Minibinder variants against a lipocalin-like protein from Nitrospirota

The starting design was an 84-residue minibinder, with one strand and three helices, that lay against the strands of a lipocalin-like domain-containing protein from Nitrospirota. Every structure and every effect on binding described here came from computer prediction, and none was measured.

Target sequence, possibly one domain of the full protein: MTMRHFVHIAAIIGVLAVSGSTEAAELAGAWKGVLSSPDGSRAEVQIDFSPQGLPLYSYTNNKGVTRQVELSHVGQTIEYVPPGGGVQRMAVKRFDQGPGHVSISIIGSFERASQGYMDQRQEAALFEYTLVPEGMKMRVTTRTASHFGDKDLIVGGDPSSVVAEGVLHRLH

Starting binder sequence: MEDLSLSLSLSLSGNDNSAFVTVFIKFYLFVLLMILLENEDDDNADDDREFIKSQARQAKKKYKKNDEVVEFAQFAIDFIKARE

The two are predicted to dock like this:
């Protein structure tokens, strides 16, 4: 074990102590249910929450190795230049938690400067998880904002639109 | 309908071009990319890259008429290839 690893461990402990009010811990465990959308689409979902009440995502690759991540890692950006030009970015914008509640905002953006003007689009997906008497209510909303032309004319986002919601129940 | 392999297990039914399908598939692929980045230095990261590219190709095939899904899935493939 190197000194660098020891310092890393201490820094992790310090971060946990600063954020020690993990009041979303009531969400801990595995949950399953059905989400519905206004267009009649349905999804059966299962979601795991860590003991701290953070959404925990995992998969097992072809070699049987299980990978996982807690989506509390705000600020990490994925960038791509699509075939038509410009820059597309995607990141976790916000992560909020409190008693019986977690929300995650994921932002996608696209920018292209062309011929003396800007083509911009932003979209946000907000994932909300709230304890209710029936279980855990999950809601997914989206919002977009776009601008083409002069920088001064920015269209405020469209009203938020619920694209999926439902109630999940504990597994065990 | 195919189940996506994630702790968020999804079985989707309905319109392949719906906002619902689009959001969940892009979120699924985004989460896979985040997991890849967290484990990029691991000795077995190549298996993750191949798994995620395979998932992206399957999404492109299944949702071939959904331009947003196809574009984002191709983004995921190209992003991974650039980092190999």
């Amino acid at each position: 074990m190197t000194m660098r690893h020891f310092v890393h461990i201490a820094a992790i402990i310090g971060v946990l102590a600063v954020s020690g009010s993990t009041e979303a811990a009531e969400l801990a465990g595995a949950w399953k249910g059905v989400l519905s959308s206004p267009d009649g689409s349905r999804a059966e979902v299962q979601i795991d929450f860590s003991p701290q009440g953070l959404p925990l995502y995992s998969y097992t690759n072809n070699k049987g190795v299980t990978r996982q991540v807690e989506l509390s890692h705000v600020g990490q950006t994925i960038e791509y230049v699509p075939p038509g030009g410009g820059v597309q970015r995607m990141a976790v914008k916000r992560f909020d938690q409190g008693p019986g509640h977690v929300s995650i905002s994921i932002i996608g953006s696209f920018e292209r400067a062309s011929q003396g003007y800007m083509d911009q689009r932003q979209e946000a997906a907000l994932f909300e998880y709230t304890l209710v008497p029936e279980g855990m209510k999950m809601r997914v909303t989206t919002r977009t904002a776009s601008h083409f032309g002069d920088k001064d004319l920015i269209v405020g986002g469209d009203p938020s639109s619920v694209v999926a919601e439902g109630v999940l129940h504990r597994l065990h | 309908m195919e189940d996506l392999s994630l702790s968020l297990s999804l079985s989707l039914s309905g319109n392949d071009n719906s906002a619902f399908v689009t959001v969940f598939i892009k979120f699924y692929l985004f989460v896979l990319l985040m997991i890849l980045l967290e484990n990029e230095d691991d000795d077995n990261a190549d298996d993750d890259r191949e798994f995620i590219k395979s998932q992206a190709r399957q999404a492109k095939k299944k949702y071939k008429k959904n331009d947003e899904v196809v574009e984002f899935a191709q983004f995921a493939i190209d992003f991974i290839k650039a980092r190999e």

The binder's strand paired with the target's through backbone hydrogen bonds from S9, S11 and S13 to target Q46, E44 and R42. Its first helix laid F20, F24, F27, F30, M34 and I35 across a largely nonpolar surface. Binder D42, D47 and D48, in the following loop and second helix, formed salt bridges with target R67 or K63, while the third helix rested on target I78, Y80 and M90. Each variant was made from the best design so far, called the parent, and compared with it.

1. The change was F75W, and the predicted verdict was neutral for binding. In the binder's third helix, F75 had packed against target I78 and Y80. Tryptophan kept both and also reached target Q88. The site apparently had room for a larger ring, but the extra reach brought no clear benefit, and the starting design remained the parent.

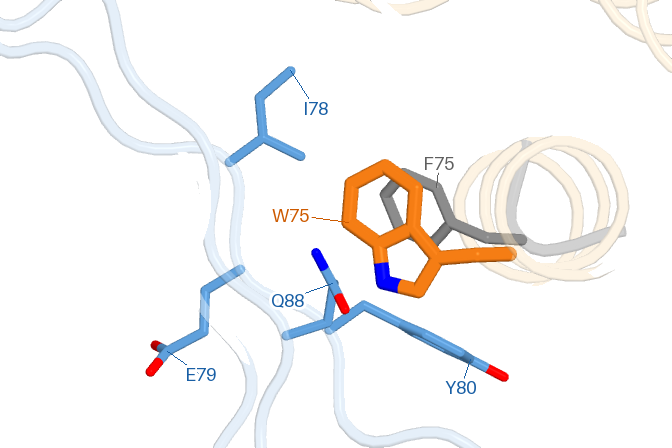
F75W is shown with target I78, E79, Y80 and Q88, with the old side chain gray, the new one orange and target residues blue, as in all the close-ups. Each close-up shows one of several predicted models, with close polar atoms joined by dashes; a bond that most other predictions lack is treated as absent in the text.

2. The N39L+D47N variant's predicted affinity stayed about level with the parent's. At the end of the binder's first helix, leucine lay against target R67 as asparagine had. In the second helix, N47 still touched target K63 but lacked the charge for a salt bridge. Elsewhere, binder D48 gained packing on target Y59, and binder F24 lost target A164. The K63 salt bridge seemed dispensable, perhaps because water competes well for such pairs. Neither mutation was kept.

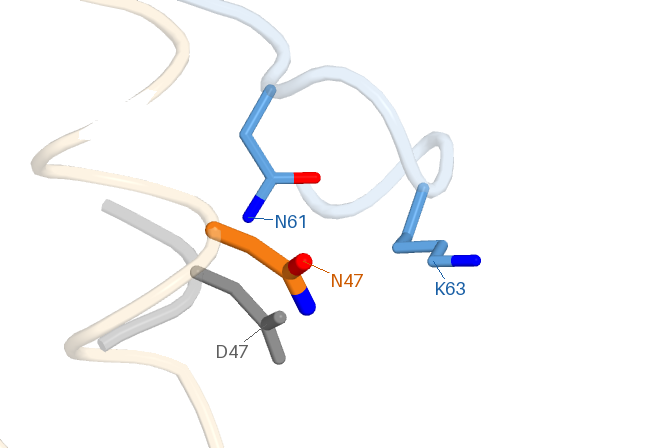
D47N is shown with target N61 and K63.

3. With F20D, predicted binding deteriorated sharply versus the parent. Early in the binder's first helix, F20 had been nestled among target L35, S37, S41, R42, A43 and A164. With aspartate there, the binder could no longer be placed reliably, so no new contacts could be assigned. The likely cause was the exchange of a nonpolar side chain for a short, charged one that is costly to strip of water. The variant was dropped.

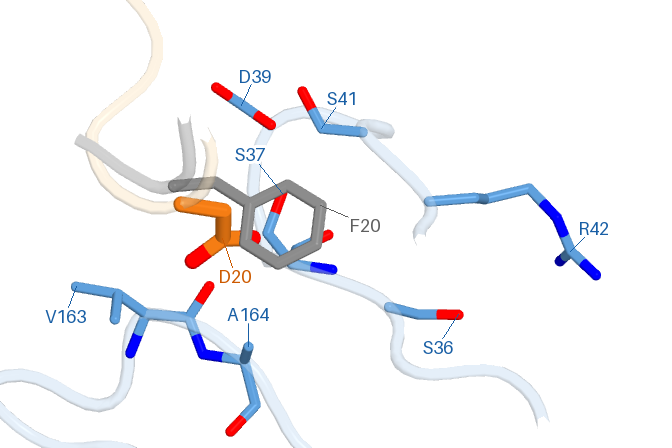
F20D is shown with the variant laid onto the earlier design's pose, beside target S36, S37, D39, S41, R42, V163 and A164.

4. For I35F, the computed verdict was neutral. The ring, in the binder's first helix, met the same target residues as isoleucine had: Y59, R67 and V69. Around it, binder N44 and D47 gained contact with target R67 and N61 respectively, while binder N39 and D78 lost their packing on target R67 and Y80. This patch seemed to accept either a branched or an aromatic hydrophobic side chain, and the parent kept I35.

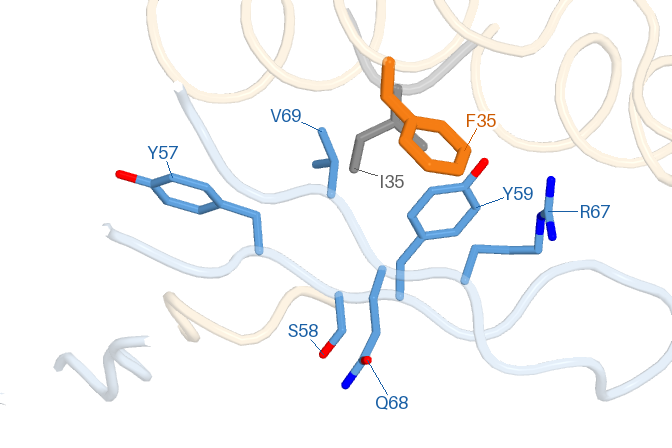
I35F is shown with target Y57, S58, Y59, R67, Q68 and V69.

5. The M34L variant's predicted affinity rose above the parent's. Both side chains packed from the binder's first helix onto target Q76 and I78, so the contacts alone did not explain the gain. Leucine has fewer rotatable bonds than methionine and may have given up less freedom on settling into the same spot. The M34L design became the parent.

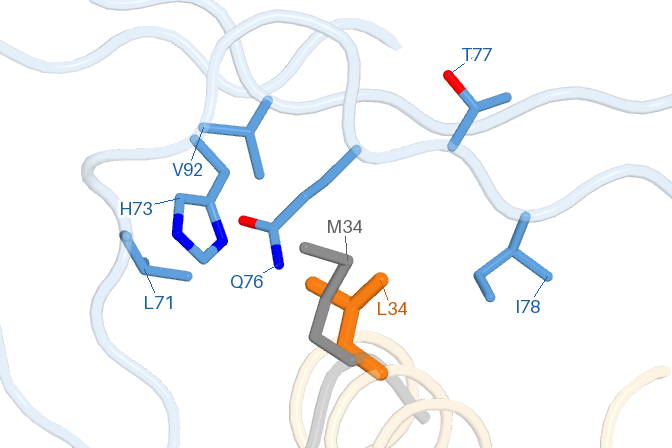
M34L is shown with target L71, H73, Q76, T77, I78 and V92.

6. With F30N+N44D, modelled binding fell far below the parent's. Midway along the binder's first helix, F30 had filled a hydrophobic patch formed by target I78, M90, A91, V92 and I106. Asparagine only grazed I78, M90 and I106, the binder shifted, and its L34 lost target Q76. Binder loop residue 44, previously in faint contact with the target, gained a salt bridge to target R67. Replacing the ring with a small polar group was the likelier source of the damage, although this pair could not separate the effects. Both mutations were discarded.

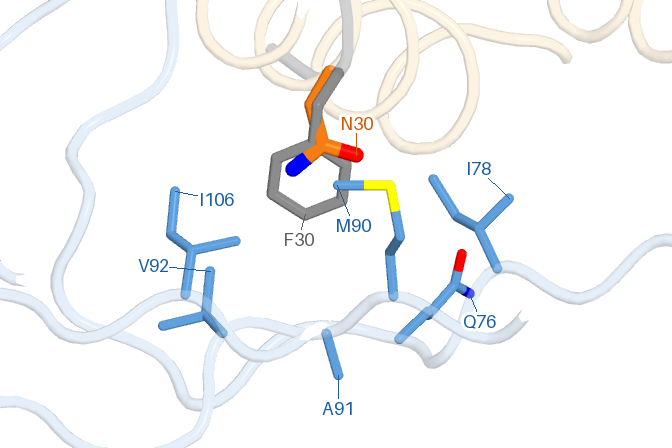
F30N is shown with target Q76, I78, M90, A91, V92 and I106.

7. The pair L6F+D42G was predicted to be neutral for binding. In the binder's N-terminal loop, L6 had no lasting contact, whereas phenylalanine lay on target S58, Y59 and T60. Glycine in the loop after the first helix gave up the packing and salt bridge with target R67. Binder L34 and A82 gained target V69 and Y80, while binder A19 and L32 lost target V163 and Y59. Gains and losses may have cancelled, or each may have mattered little. The parent was unchanged.

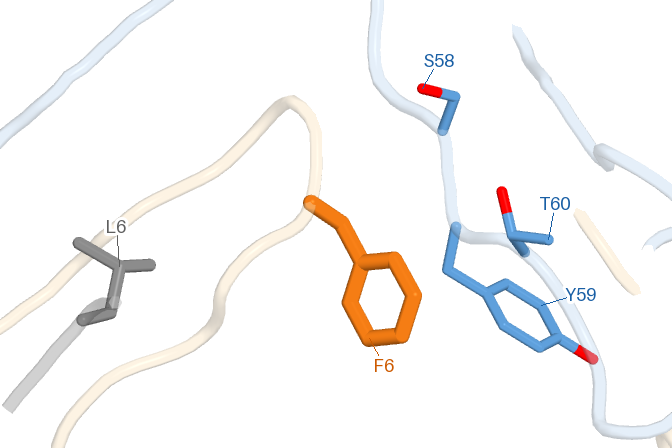
L6F is shown with the old binder laid onto the new pose, beside target S58, Y59 and T60.

8. The D3T+F51E variant's expected affinity stayed close to the parent's. Binder position 3 made no stable contact with either side chain. In the binder's second helix, F51 had packed on target Y59. Glutamate hydrogen bonded to target Y59 and N62 and lay against both, as well as N61. Binder Q55 also gained a hydrogen bond to target Y59, while binder D48 lost its own, along with its packing on target R67. This polar stretch of the target apparently accepted hydrogen bonds in place of a ring, with no net gain. The pair was not kept.

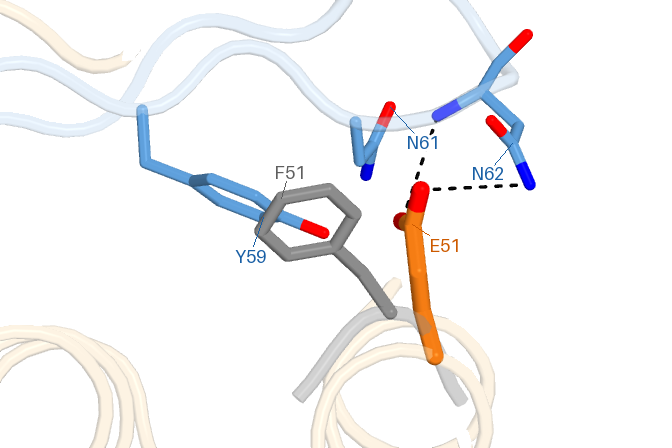
F51E is shown with target Y59, N61 and N62.

9. With L4I+N44D, predicted binding held steady versus the parent. Binder loop position 4 had no consistent partner before or after. Binder N44 had brushed target N61, K63, V65 and R67, and aspartate again formed a salt bridge with R67. That arginine already had binder D42 and D48 as partners, so another acid may have had little to add. The result also pointed to F30N as the main cause of the loss in variant 6. The parent was retained.

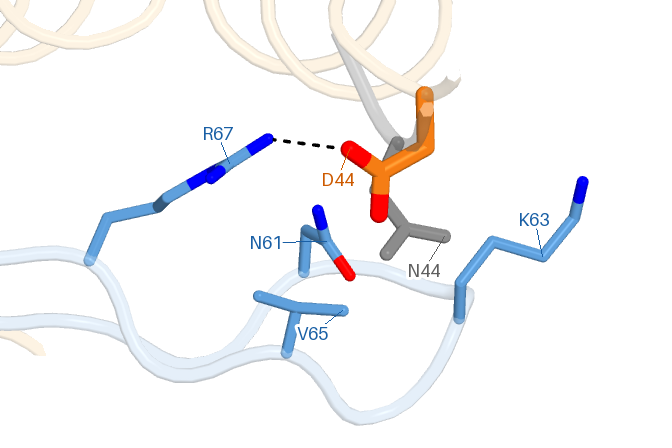
N44D is shown with target N61, K63, V65 and R67.

10. The change was S7D, with a computed verdict of neutral. Although S7, in the binder's N-terminal loop, had touched the target in the starting model, it had no persistent contact in this parent, and neither did aspartate. A loosely held loop probably left the new charge in water. S7 stayed.

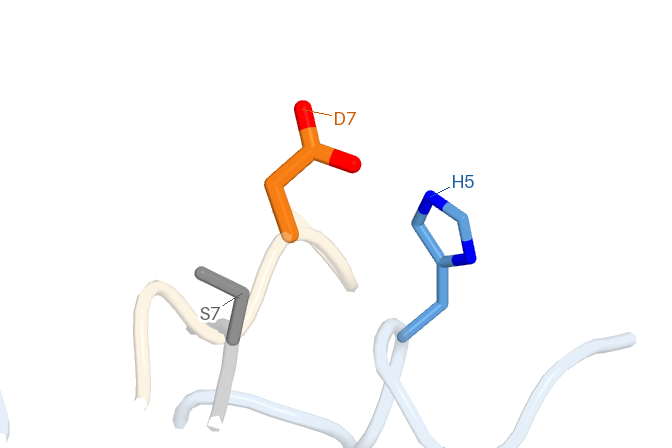
S7D is shown with the old binder laid onto the new pose, together with target H5.

11. The F20L+F27Q variant's predicted affinity rose above the parent's. Both mutations lay in the binder's first helix. L20 lost target L35 but kept S37, S41, R42, A43 and A164, suggesting that this site needed nonpolar bulk but not necessarily a ring. F27 had packed on target Y57, L71, I106 and F127. Glutamine kept F127 and hydrogen bonded to Y57, whose hydroxyl offers a polar partner amid nonpolar neighbors. Binder V23, L34 and A82 also gained target F127, V69 and Y80 respectively. The helix may have seated better with smaller side chains, but neither mutation was tested alone, so the credit belonged to the pair. Both were carried forward with M34L as the new parent.

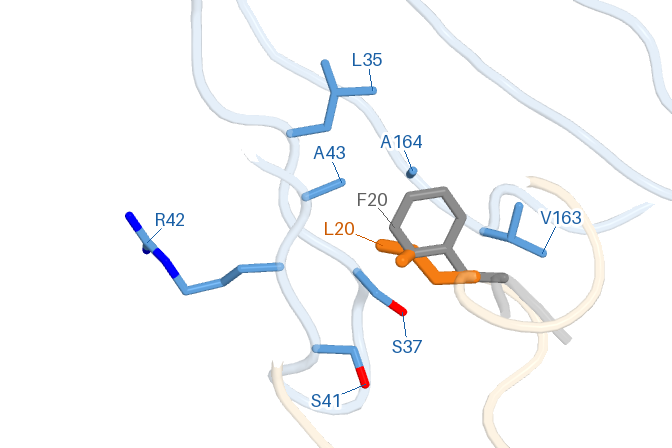
F20L is shown with target L35, S37, S41, R42, A43, V163 and A164.

12. With S11R+E71D, modelled binding was much the same as the parent's. In the binder's strand, arginine preserved the backbone hydrogen bond to target E44 and packed against that residue, without forming a salt bridge. In the third helix, the shorter D71 lost glutamate's faint contacts with target Q88 and R121. Binder N15 gained a backbone hydrogen bond to target S41, and binder L6 lost target S58. Strand pairing relies on the main chain, which probably explained the tolerance at position 11. Neither mutation was adopted.

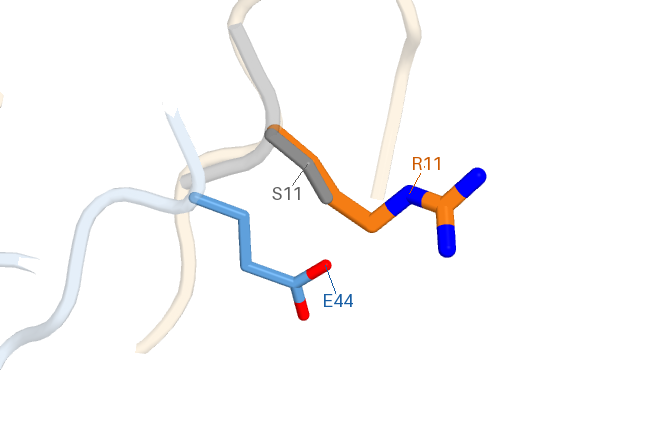
S11R is shown with target E44.

13. For F30M, the predicted verdict was destabilizing for binding. Methionine still packed on target I78, M90 and A91 but no longer reached V92 or I106. Binder F24, Q27 and N44 picked up target F127, I106 and V65, while binder L6, S7 and L34 lost contacts with target Y59, S58 and V69. Taken with the larger loss in the variant carrying F30N, this suggested that the patch needed a broad ring as well as nonpolar character. F30 was retained.

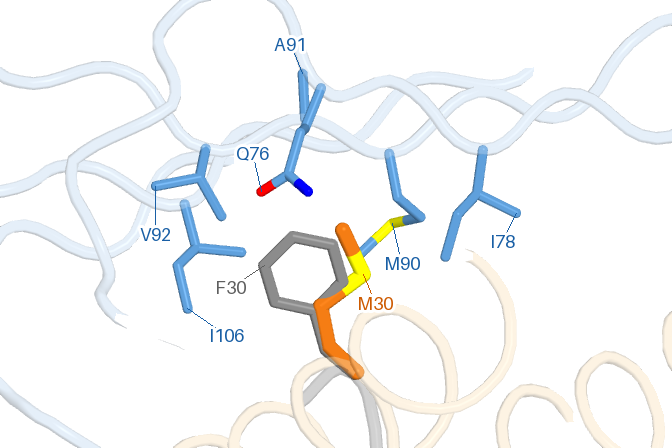
F30M is shown with target Q76, I78, M90, A91, V92 and I106.

14. The L34Q variant's predicted affinity sank below the parent's. Binder L34 had by then packed on target V69, Q76 and I78, whereas glutamine only skimmed the last two. Binder A82 lost target Y80, and new contacts from binder S11 and V23 to target E44 and V163 did not compensate. A flexible, polar side chain probably suited the valine and isoleucine poorly, consistent with compact, nonpolar leucine having bettered methionine. L34 stayed.

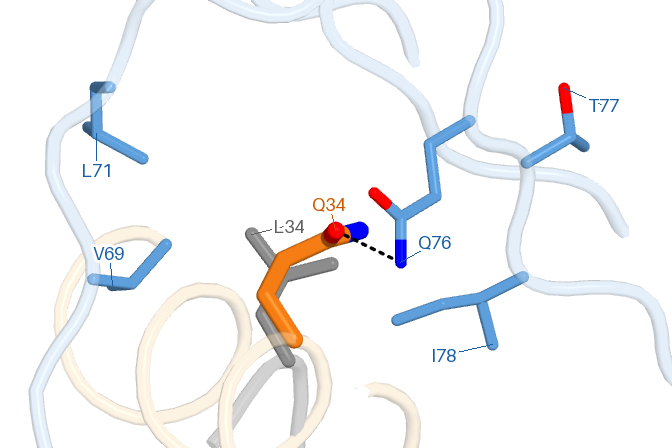
L34Q is shown with target V69, L71, Q76, T77 and I78.

15. With L8A+E71F, expected binding held steady versus the parent. Just before the binder's strand, L8 had packed on target I47 and Y57, while alanine came only lightly against Q46 and D48. In the third helix, F71 packed on target Q88, which glutamate had hardly reached. Binder N15 gained a backbone hydrogen bond to target S41, and binder A82 lost target Y80. The new ring may have offset the lost leucine, or both sites may have been minor. The pair was not kept.

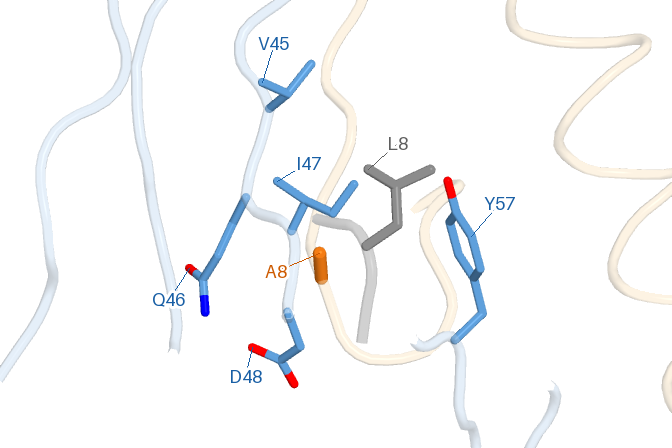
L8A is shown with target V45, Q46, I47, D48 and Y57.

The best design overall was variant 11, which carried F20L+F27Q+M34L. It was predicted to bind far better than the starting design, and its interface was modelled with confidence.

Final binder sequence: MEDLSLSLSLSLSGNDNSALVTVFIKQYLFVLLLILLENEDDDNADDDREFIKSQARQAKKKYKKNDEVVEFAQFAIDFIKARE

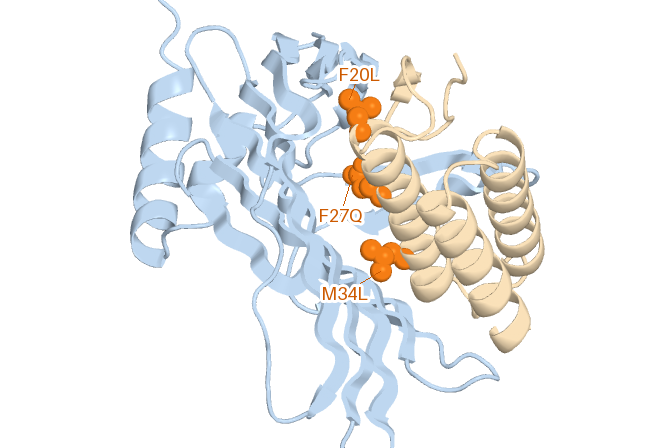
The whole final complex is shown with the target pale blue, the binder pale orange and the side chains that differ from the start as orange spheres.

Against this target, the predictions favored a binder whose first helix carried the key side chains, beside a strand paired with target R42 to Q46. They favored phenylalanine at binder position 30, over target I78, M90, A91, V92 and I106, and leucine at 34, against target V69, Q76 and I78. Position 20 called for a nonpolar side chain near target A43 and A164, with leucine doing best in company with a glutamine at 27 that hydrogen bonded to target Y57. Binder positions 35 and 75 accepted larger rings without benefit, and variants that altered the N-terminal loop, or only added or removed salt bridges to target K63 and R67 alongside mild changes, generally came out level. The things to avoid, by these predictions, were an acid at 20, a smaller or more flexible replacement for the ring at 30, and a polar side chain at 34.